Q: What chemical problem does this site pose?

A: The target, the ATP-binding component of an iron compound ABC transporter from Limosilactobacillus, offers greasy helix and loop surfaces interspersed with charges. A binder has to cover the former without stranding the latter. Every structure and outcome here is a computer prediction, and none is a laboratory measurement.

Q: The target is: MPAMFKLDHVTFAYPHQAPLIQDLTIGVPTGQLTCLVGPNGSGKSTLFKLLTRSQKPQSGTVTMDGQDVWAYSPREFARQVAIVHQHNPVYDEIKVRDLVVMGRLPYQSLLSDFPATDEKGEAILAELGLTDLVDRPLLTLSGGQQQLVWLAAALNQDAQAIFLDEPTTYLDLHFQVNFLKLLQRIQAQRQLTIVMIIHDLNQALQYGQHCLLFKEGQVVDSGAPEQVLSAERVSEVFNLDCYQVATPAGMRLFQN

The starting minibinder, 84 residues long, is: MKKWSELTDEQRDDFLNDLRQLVEFEEDFQEDQKEFLKFAKKKAKEGSSEEDGEELLKRYKRYMKLFNLKAKFLSAQLKRVLSQ

A model of the two together, with the target as the first chain:
């Protein structure tokens, strides 16, 4: 199947350390929500950084649409790839409107027309149910609302790929569910390629379409989450004692 | 904030890569500014109207607002590494 991102024999290590990823060859499917799962320190964050040009591999290549990610200019890459971080800093009385319009920066230059209004950003805010918040300072919003605004800015970037780094970990369950449901709907409507680091395996089972399971710097299995995240495999990789239960919403994992 | 010597090798490398991203972002903007100045000088030599100057200023201000916002974000990422 087509893969928007590919690693070809990629090795990466931080200075003075053994490789965190060694000779890894994998693909990230186009137009699917891919979950990166595995124990802490297993390589999930390193892969995320390699795919987003936040770190350069020591050897091998990382490509997007057949081109080395480091061959794109920063502006060209930003038109294709957007990132939503787990913790997003807010330092001033930045309004929701201001943050969302920041997503348009890759398309603007001092020599081209710059529209006085951001109609695309306003439509995205409406799509996410945030229209009433448009003139609110971001600092006055809940953490969950802040994450939705960052998602809006990422969508306003008009990128074909969105990378989310543990986007719900520090949010209450209500916002986690609402955020993930909304993300899933938007992914399907826009046919986005999404890569998400997620620690809740049942969220990966419920919302993911593809899964990369990491252990000790390797992807030990990949495919549909229900095939990858079996009780046996999860118990082995995470050193747990798990069992699985079929539910109307699909297979779910429980720890004994 | 932690001293440089108190950071792990991973933290130092993350900081240097984030700094590189900020520098690349600023270098790209400097090229835009140079081209913008050349464009503005040409408009001035052509005897452009006062309204052209005001439009150039409005365009510069709108772009600078977005640039400053993005630069703040990238700088905050650098601070986060030093605060871990």
């Amino acid at each position: 199947m087509p893969a928007m991102f590919k690693l070809d024999h990629v090795t990466f290590a931080y200075p003075h350390q053994a490789p965190l990823i060694q000779d890894l060859t994998i693909g990230v499917p186009t137009g699917q929500l891919t979950c990166l799962v595995g124990p802490n320190g297993s390589g999930k964050s390193t892969l995320f950084k390699l795919l987003t040009r936040s770190q350069k591999p020591q050897s091998g290549t990382v490509t997007m649409d057949g081109q080395d990610v480091w061959a794109y200019s920063p502006r060209e890459f930003a038109r294709q790839v957007a990132i939503v971080h787990q913790h997003n800093p807010v330092y001033d009385e930045i309004k929701v409107r201001d943050l969302v319009v920041m997503g348009r920066l890759p398309y603007q230059s001092l020599l081209s027309d710059f529209p006085a209004t951001d109609e695309k950003g306003e439509a995205i805010l409406a799509e996410l149910g945030l229209t009433d918040l448009v003139d609110r300072p971001l600092l006055t919003l809940s953490g969950g609302q802040q994450q939705l605004v960052w998602l809006a800015a990422a969508l306003n970037q008009d990128a074909q790929a969105i990378f989310l780094d543990e986007p719900t970990t520090y949010l209450d369950l209500h916002f986690q569910v609402n955020f993930l449901k909304l993300l899933q709907r938007i992914q399907a409507q826009r046919q986005l390629t999404i890569v998400m680091i997620i620690h809740d395996l049942n969220q990966a089972l419920q919302y993911g379409q593809h899964c990369l399971l990491f252990k000790e710097g390797q992807v030990v299995d990949s495919g549909a989450p229900e095939q990858v995240l079996s009780a046996e495999r999860v118990s082995e990789v995470f050193n747990l004692d798990c069992y699985q239960v079929a539910t109307p919403a699909g297979m779910r994992l429980f720890q004994n | 904030m932690k001293k440089w010597s108190e950071l792990t090798d991973e933290q130092r490398d993350d900081f240097l890569n984030d700094l590189r991203q900020l520098v690349e972002f600023e270098e790209d903007f400097q090229e835009d500014q140079k081209e913008f100045l050349k464009f503005a000088k040409k408009k001035a030599k052509e005897g452009s109207s006062e309204e052209d100057g005001e439009e150039l200023l409005k365009r510069y201000k709108r772009y600078m607002k977005l640039f400053n916002l993005k630069a703040k974000f990238l700088s905050a990422q650098l601070k986060r590494v030093l605060s871990q």

How do they meet?

A: The binder's first helix runs past target Y14, R53 and R75, and its second past F114, M102 and H87. Mutations are always in the binder, and the partners they touch are in the target. Each mutant is compared with the parent, the best design so far.

Q: Take E10->S/R62->Y/F67->W. E10 rests on target Y14, R62 hydrogen-bonds to the F114 backbone, and F67 grazes L105.

A: The mutant ranks lower. S10 keeps Y14 and W67 settles against L105, but Y62 touches F114 without the hydrogen bond. That loss may contribute, as may a broken salt bridge between binder D28 and target R75.

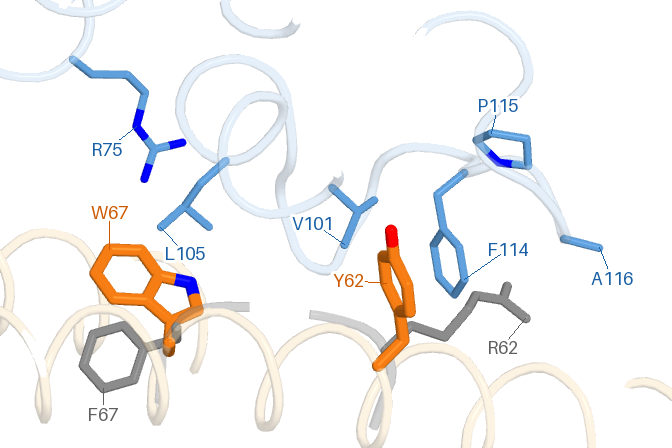
R62->Y/F67->W near target L105 and F114, with old side chains gray, new ones orange and target residues blue. In every panel, a dashed line is a polar contact in that particular model; the text goes by what most predictions agree on, which may be fewer bonds.

Q: What about Q33->H/A76->Q/R80->G? Q33 skims target L110, A76 meets P89 and Y91, and R80 hydrogen-bonds to the H87 backbone.

A: Computed binding goes down. H33 remains peripheral, Q76 keeps only Y91, and G80 has no lasting partner. Glycine removes the link to H87 and tends to loosen helices, either of which could hurt.

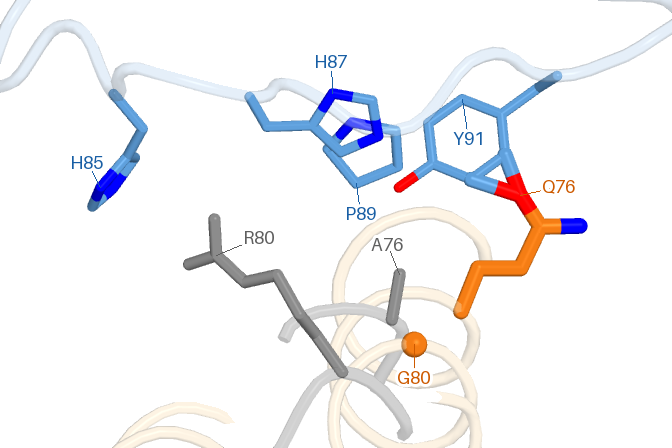
A76->Q/R80->G beside target H87, P89 and Y91.

Q: In E10->V/D14->E/K70->V, E10 starts against target Y14, D14 bonds to Y14 and K49, and K70 lies across M102 and L105.

A: The modelled interaction gets weaker. Both valines keep their partners, while E14 retains the K49 salt bridge but loses the Y14 hydrogen bond. Valine's poor fit in helices may add to that cost.

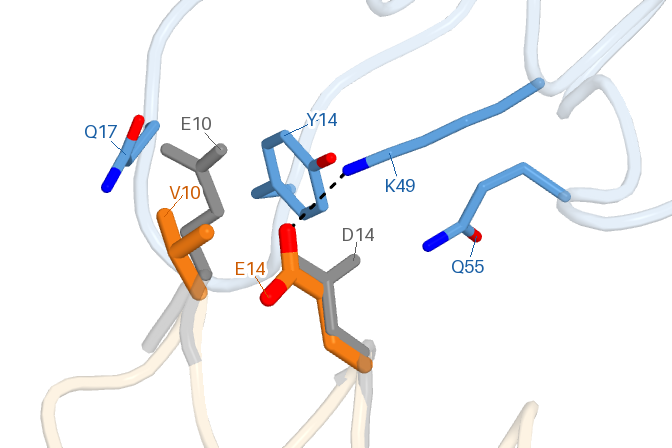
D14->E/E10->V with target Y14 and K49.

Q: And D13->Y/L69->T/Q77->R? D13 touches target Y14 and P15 and hydrogen-bonds to Q55, L69 contacts I94 and D98, and Q77 hardly reaches H85.

A: This ranks higher and becomes the parent. Y13 spreads over F12, Y14, P15 and Q55, R77 hydrogen-bonds to H85, and T69 makes only light contact. An aromatic ring on a ring-rich patch and a longer polar reach both plausibly help, though neither is tested alone.

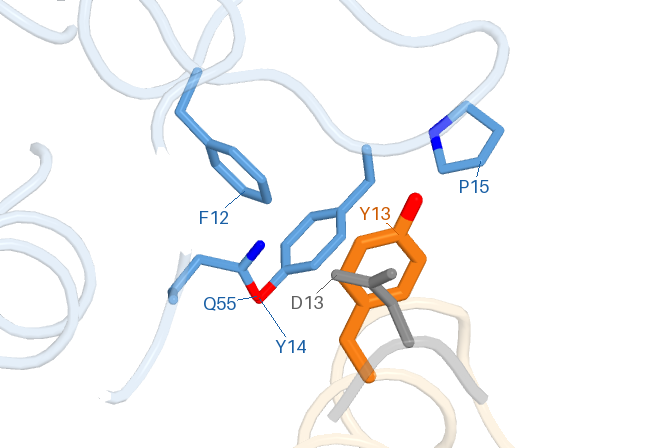
D13->Y among target F12, Y14, P15 and Q55.

Q: Consider R62->K/K70->L/F73->V. R62 holds target F114, K70 covers M102 and L105, and F73 fills a pocket of P89, Y91, I94, L99, M102 and W150.

A: It is predicted to destabilize the complex. K62 shifts its backbone hydrogen bond to P115, L70 keeps the same partners, and V73 reaches only M102 and W150. With everything changing together, the smaller pocket residue cannot be singled out.

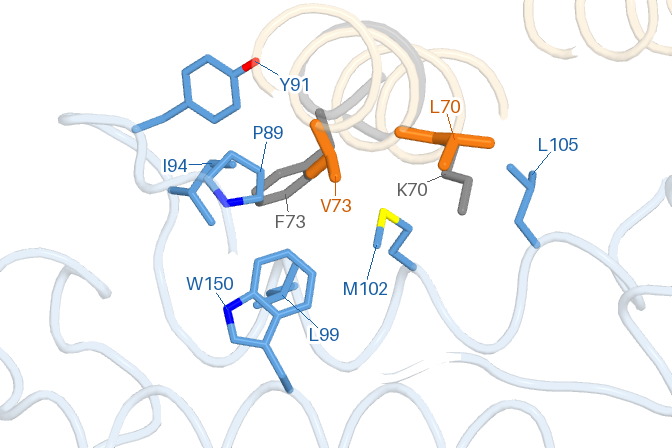
F73->V/K70->L near target M102, L105 and W150.

Q: How does E10->D/E35->A/R77->L fare? E10 meets target Y14 and pairs with K49, E35 brushes L111, and R77 bonds to H85.

A: It ranks far lower. The prediction finds no reliable placement for the binder, so new contacts cannot be read. Leucine cannot hydrogen-bond to H85, which is one possible cause.

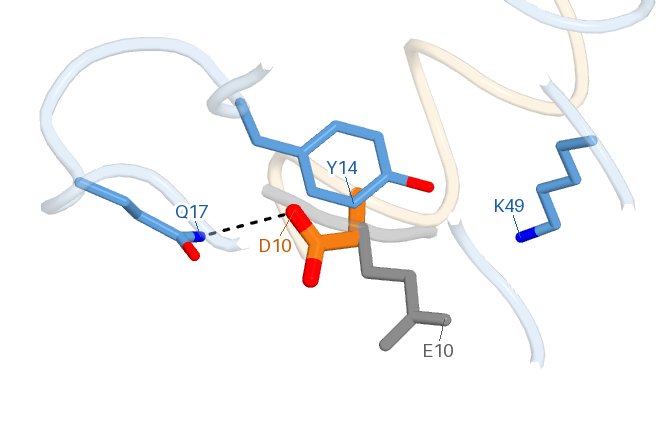
E10->D with target Y14, Q17 and K49.

Q: For F39->Y/A76->N/R80->E, F39 leans on target L111, A76 on P89, and R80 hydrogen-bonds to H87.

A: Computed binding is essentially unchanged, and the parent stays. Y39 and N76 keep those partners, and E80 still bonds to H87. Histidine can donate or accept hydrogen bonds, which may explain why the charge reversal is tolerated.

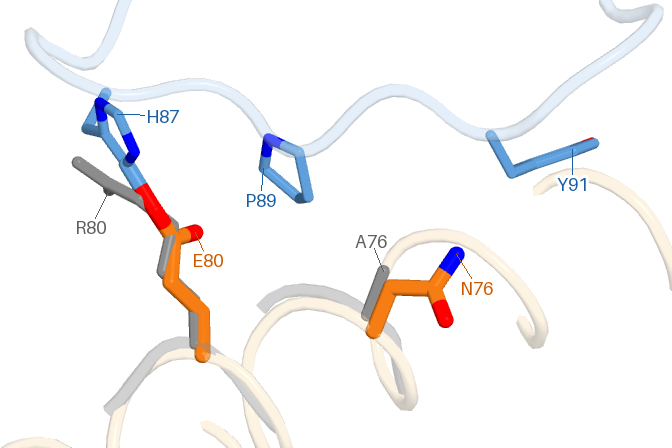
A76->N/R80->E beside target H87, P89 and Y91.

Q: What of D18->I/F29->Y/Y63->F? D18 has no regular partner, F29 just reaches target L110, and Y63 contacts L105, Q108, S109 and L110.

A: The modelled interaction gets stronger, making this the new parent. Y29 lies against R75 and L105 and hydrogen-bonds to the L105 backbone, F63 sits on L110 and F114, and I18 stays off the interface. A hydroxyl may be more useful at 29 than among the greasy groups around 63.

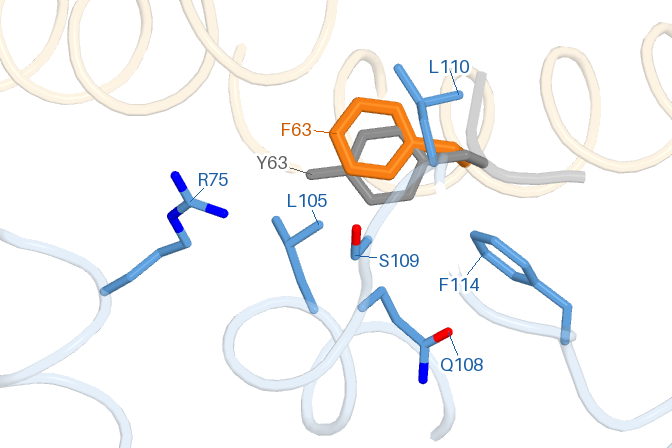
Y63->F with target L105, L110 and F114.

Q: Take E10->P/D28->E/K70->L. E10 touches target Y14, D28 meets P74 and grips R75 by salt bridge and hydrogen bonds, and K70 spans M102 and L105.

A: This is far inferior by the score. Each replacement keeps its neighbours, although binder D14 loses its bond to target Y14 and binder R20 its bond to S54. The contacts do not explain so large a drop.

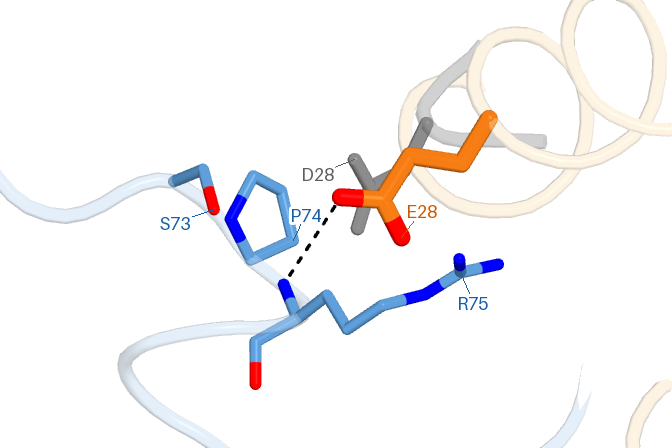
D28->E near target P74 and R75.

Q: In E24->R/T69->V/F73->L, E24 begins paired with target R53, T69 touches M102, and F73 occupies the W150 pocket.

A: Computed binding falls. V69 keeps M102, and L73 contacts V90, M102 and W150. R24 finds the backbone of target Y72 but puts a positive charge beside R53, so a salt bridge probably turns into repulsion.

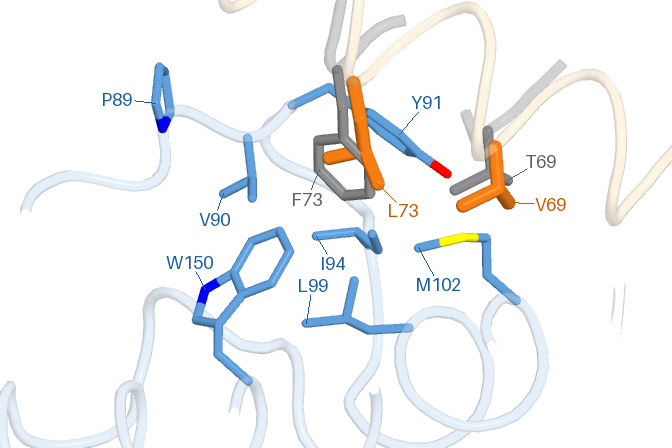
F73->L/T69->V near target V90, M102 and W150.

Q: And E55->R/R62->I/F73->L? E55 sits near the similarly charged target D113, R62 bonds to the F114 backbone, and F73 is in its pocket.

A: The mutant ranks level with the parent, which is kept. R55 forms a salt bridge with D113, I62 touches F114 without the hydrogen bond, and L73 retains much of the pocket. Gains and losses may cancel.

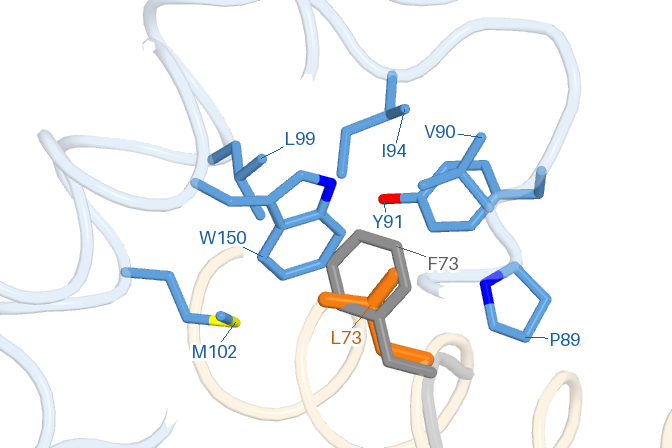
F73->L among target Y91, I94, M102 and W150.

Q: What happens with D9->H/E10->M/K72->V? D9 hydrogen-bonds to target H16, E10 rests on Y14, and K72 engages Y91 and pairs with E93.

A: The predicted complex is destabilized. M10 keeps Y14, but H9 only skims P15 and Q17, and V72 touches Y91 without polar bonds. The combined loss of polar links is a plausible reason.

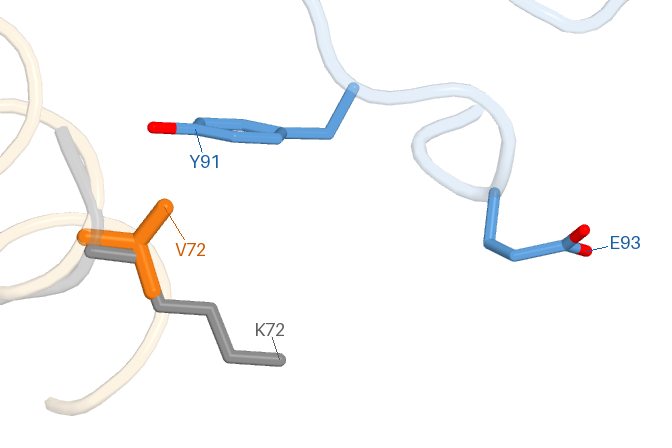
K72->V beside target Y91 and E93.

Q: Consider E24->D/K70->L/R77->L. E24 pairs with target R53, K70 covers M102 and L105, and R77 is now only lightly against H85.

A: It ranks far lower, with no trustworthy bound structure to inspect. R77->L has accompanied such a collapse before, and K70->L recurs in lower-ranked mutants. Both are suspects, as is the shorter reach of D24.

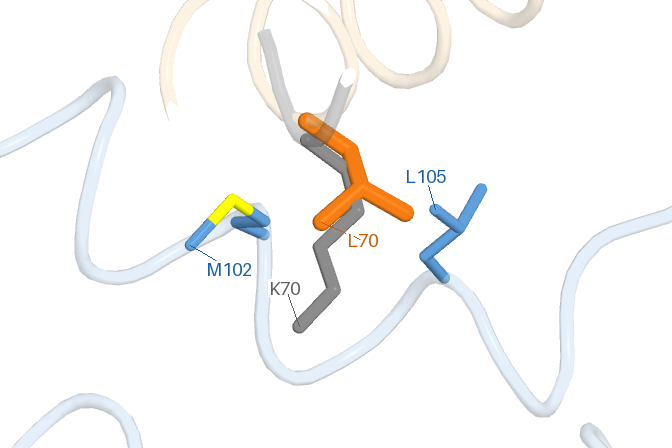
K70->L with target M102 and L105.

Q: For D9->K/E10->R/F39->M, D9 bonds to target H16, E10 touches Y14, and F39 meets L111.

A: By the score it is a tie, so the parent remains. R10 keeps Y14 and hydrogen-bonds to Q17, while K9 and M39 make only glancing contacts. This end of the first helix apparently accepts either charge.

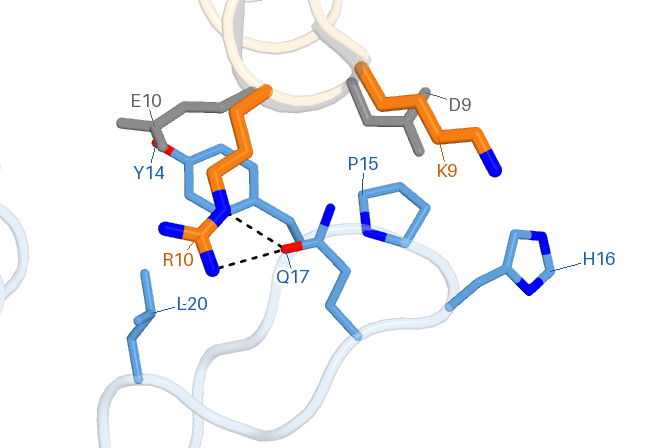
E10->R/D9->K near target Y14, H16 and Q17.

Q: How about F25->L/F73->V/R80->Y? F25 lies on target L105, F73 fills the W150 pocket, and R80 bonds to H87.

A: Computed binding goes up, and these mutations carry forward. Y80 keeps the H87 hydrogen bond and adds contact with P89, while L25 eases off L105 and V73 touches just M102 and W150. Tyrosine's ring and hydroxyl may drive the gain. F73->V also appears in a lower-ranked mutant, so its effect seems to depend on its company.

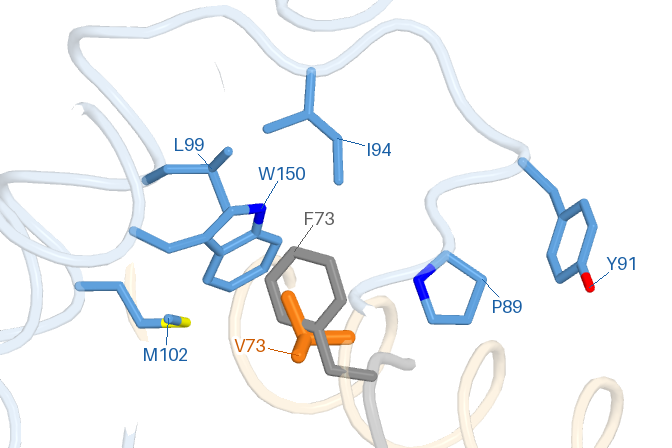
F73->V with target I94, M102 and W150.

Q: Take E10->P/D28->E/K72->S. E10 meets target Y14 and K49, D28 now only brushes P74 and R75, and K72 contacts D92 and I94.

A: The modelled interaction holds steady, and the parent is retained. P10 keeps Y14, E28 bonds to the R75 backbone, and S72 makes faint contact. The same mutations at 10 and 28 fare badly alongside K70->L, which casts more suspicion on that leucine, although the parents differ.

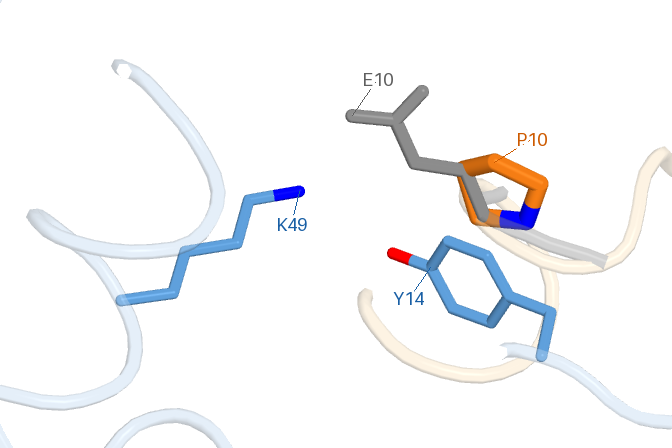
E10->P beside target Y14 and K49.

Q: And Y13->W/D28->Y/Y80->A? Y13 covers target F12, Y14 and P15, D28 grazes P74 and R75, and Y80 holds H87 and P89.

A: This is inferior by the score. Y28 gains backbone bonds to L105 and Q108, but W13 trades F12 for Q55 and A80 loses H87. As with glycine at 80, giving up that hydrogen bond likely costs something.

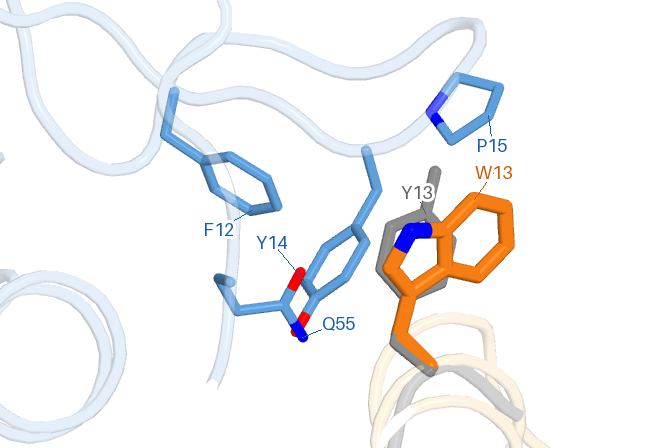
Y13->W among target F12, Y14, P15 and Q55.

Q: What about D28->P/R59->Y/Y60->M? D28 lightly meets target P74 and R75, R59 bonds to the L111 backbone, and Y60 rests on L110.

A: Computed binding drops sharply. P28 contacts R75, Y59 moves onto L110 without the L111 bond, and M60 has no stable partner. Proline in mid-helix may distort the binder, compounding the losses along this loop.

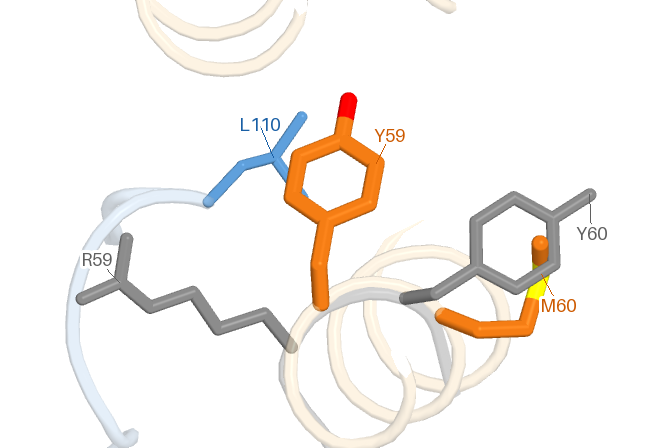
R59->Y/Y60->M near target L110, with the old binder overlaid on the new pose.

Q: Which design is best overall?

A: The one combining D13->Y/L69->T/Q77->R, D18->I/F29->Y/Y63->F and F25->L/F73->V/R80->Y. It ranks far higher than the start, with a confidently predicted interface.

Its sequence is: MKKWSELTDEQRYDFLNILRQLVELEEDYQEDQKEFLKFAKKKAKEGSSEEDGEELLKRYKRFMKLFNTKAKVLSARLKYVLSQ

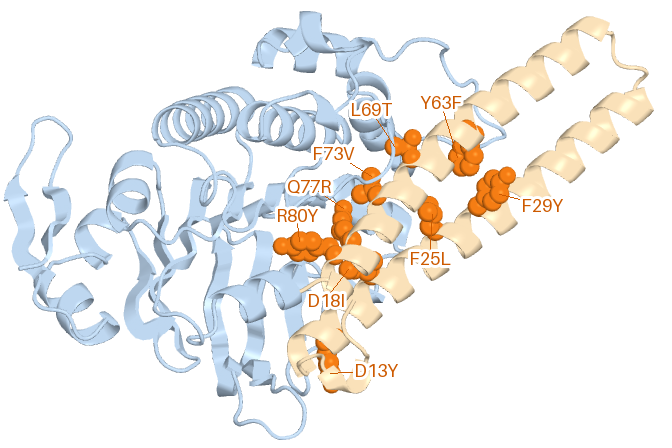
The final complex, with target pale blue, binder pale orange and side chains that differ from the start as orange spheres.

Q: What does this target want from a binder?

A: The predictions favor a hydrophobic middle with polar anchors around it, though grouped mutations leave individual credit uncertain. Binder F36, Y60, F63 and L66 cover the target stretch from L105 to F114, and K70 lies across M102 and L105. Position 73 places a hydrophobic side chain against M102 and W150, and it need not be large.

Around that core, they favor tyrosine at 13 for target F12, Y14 and P15, and acids at 14, 24 and 32 for K49, R53 and R75. Arginines at 59 and 62 reach the target's loop backbone. Long hydrogen-bonding side chains suit 77 and 80, with arginine facing H85 and tyrosine facing H87.

They disfavor leucine at 77, leucine or valine at 70, a positive charge at 24, tiny residues at 80, and probably proline at 28.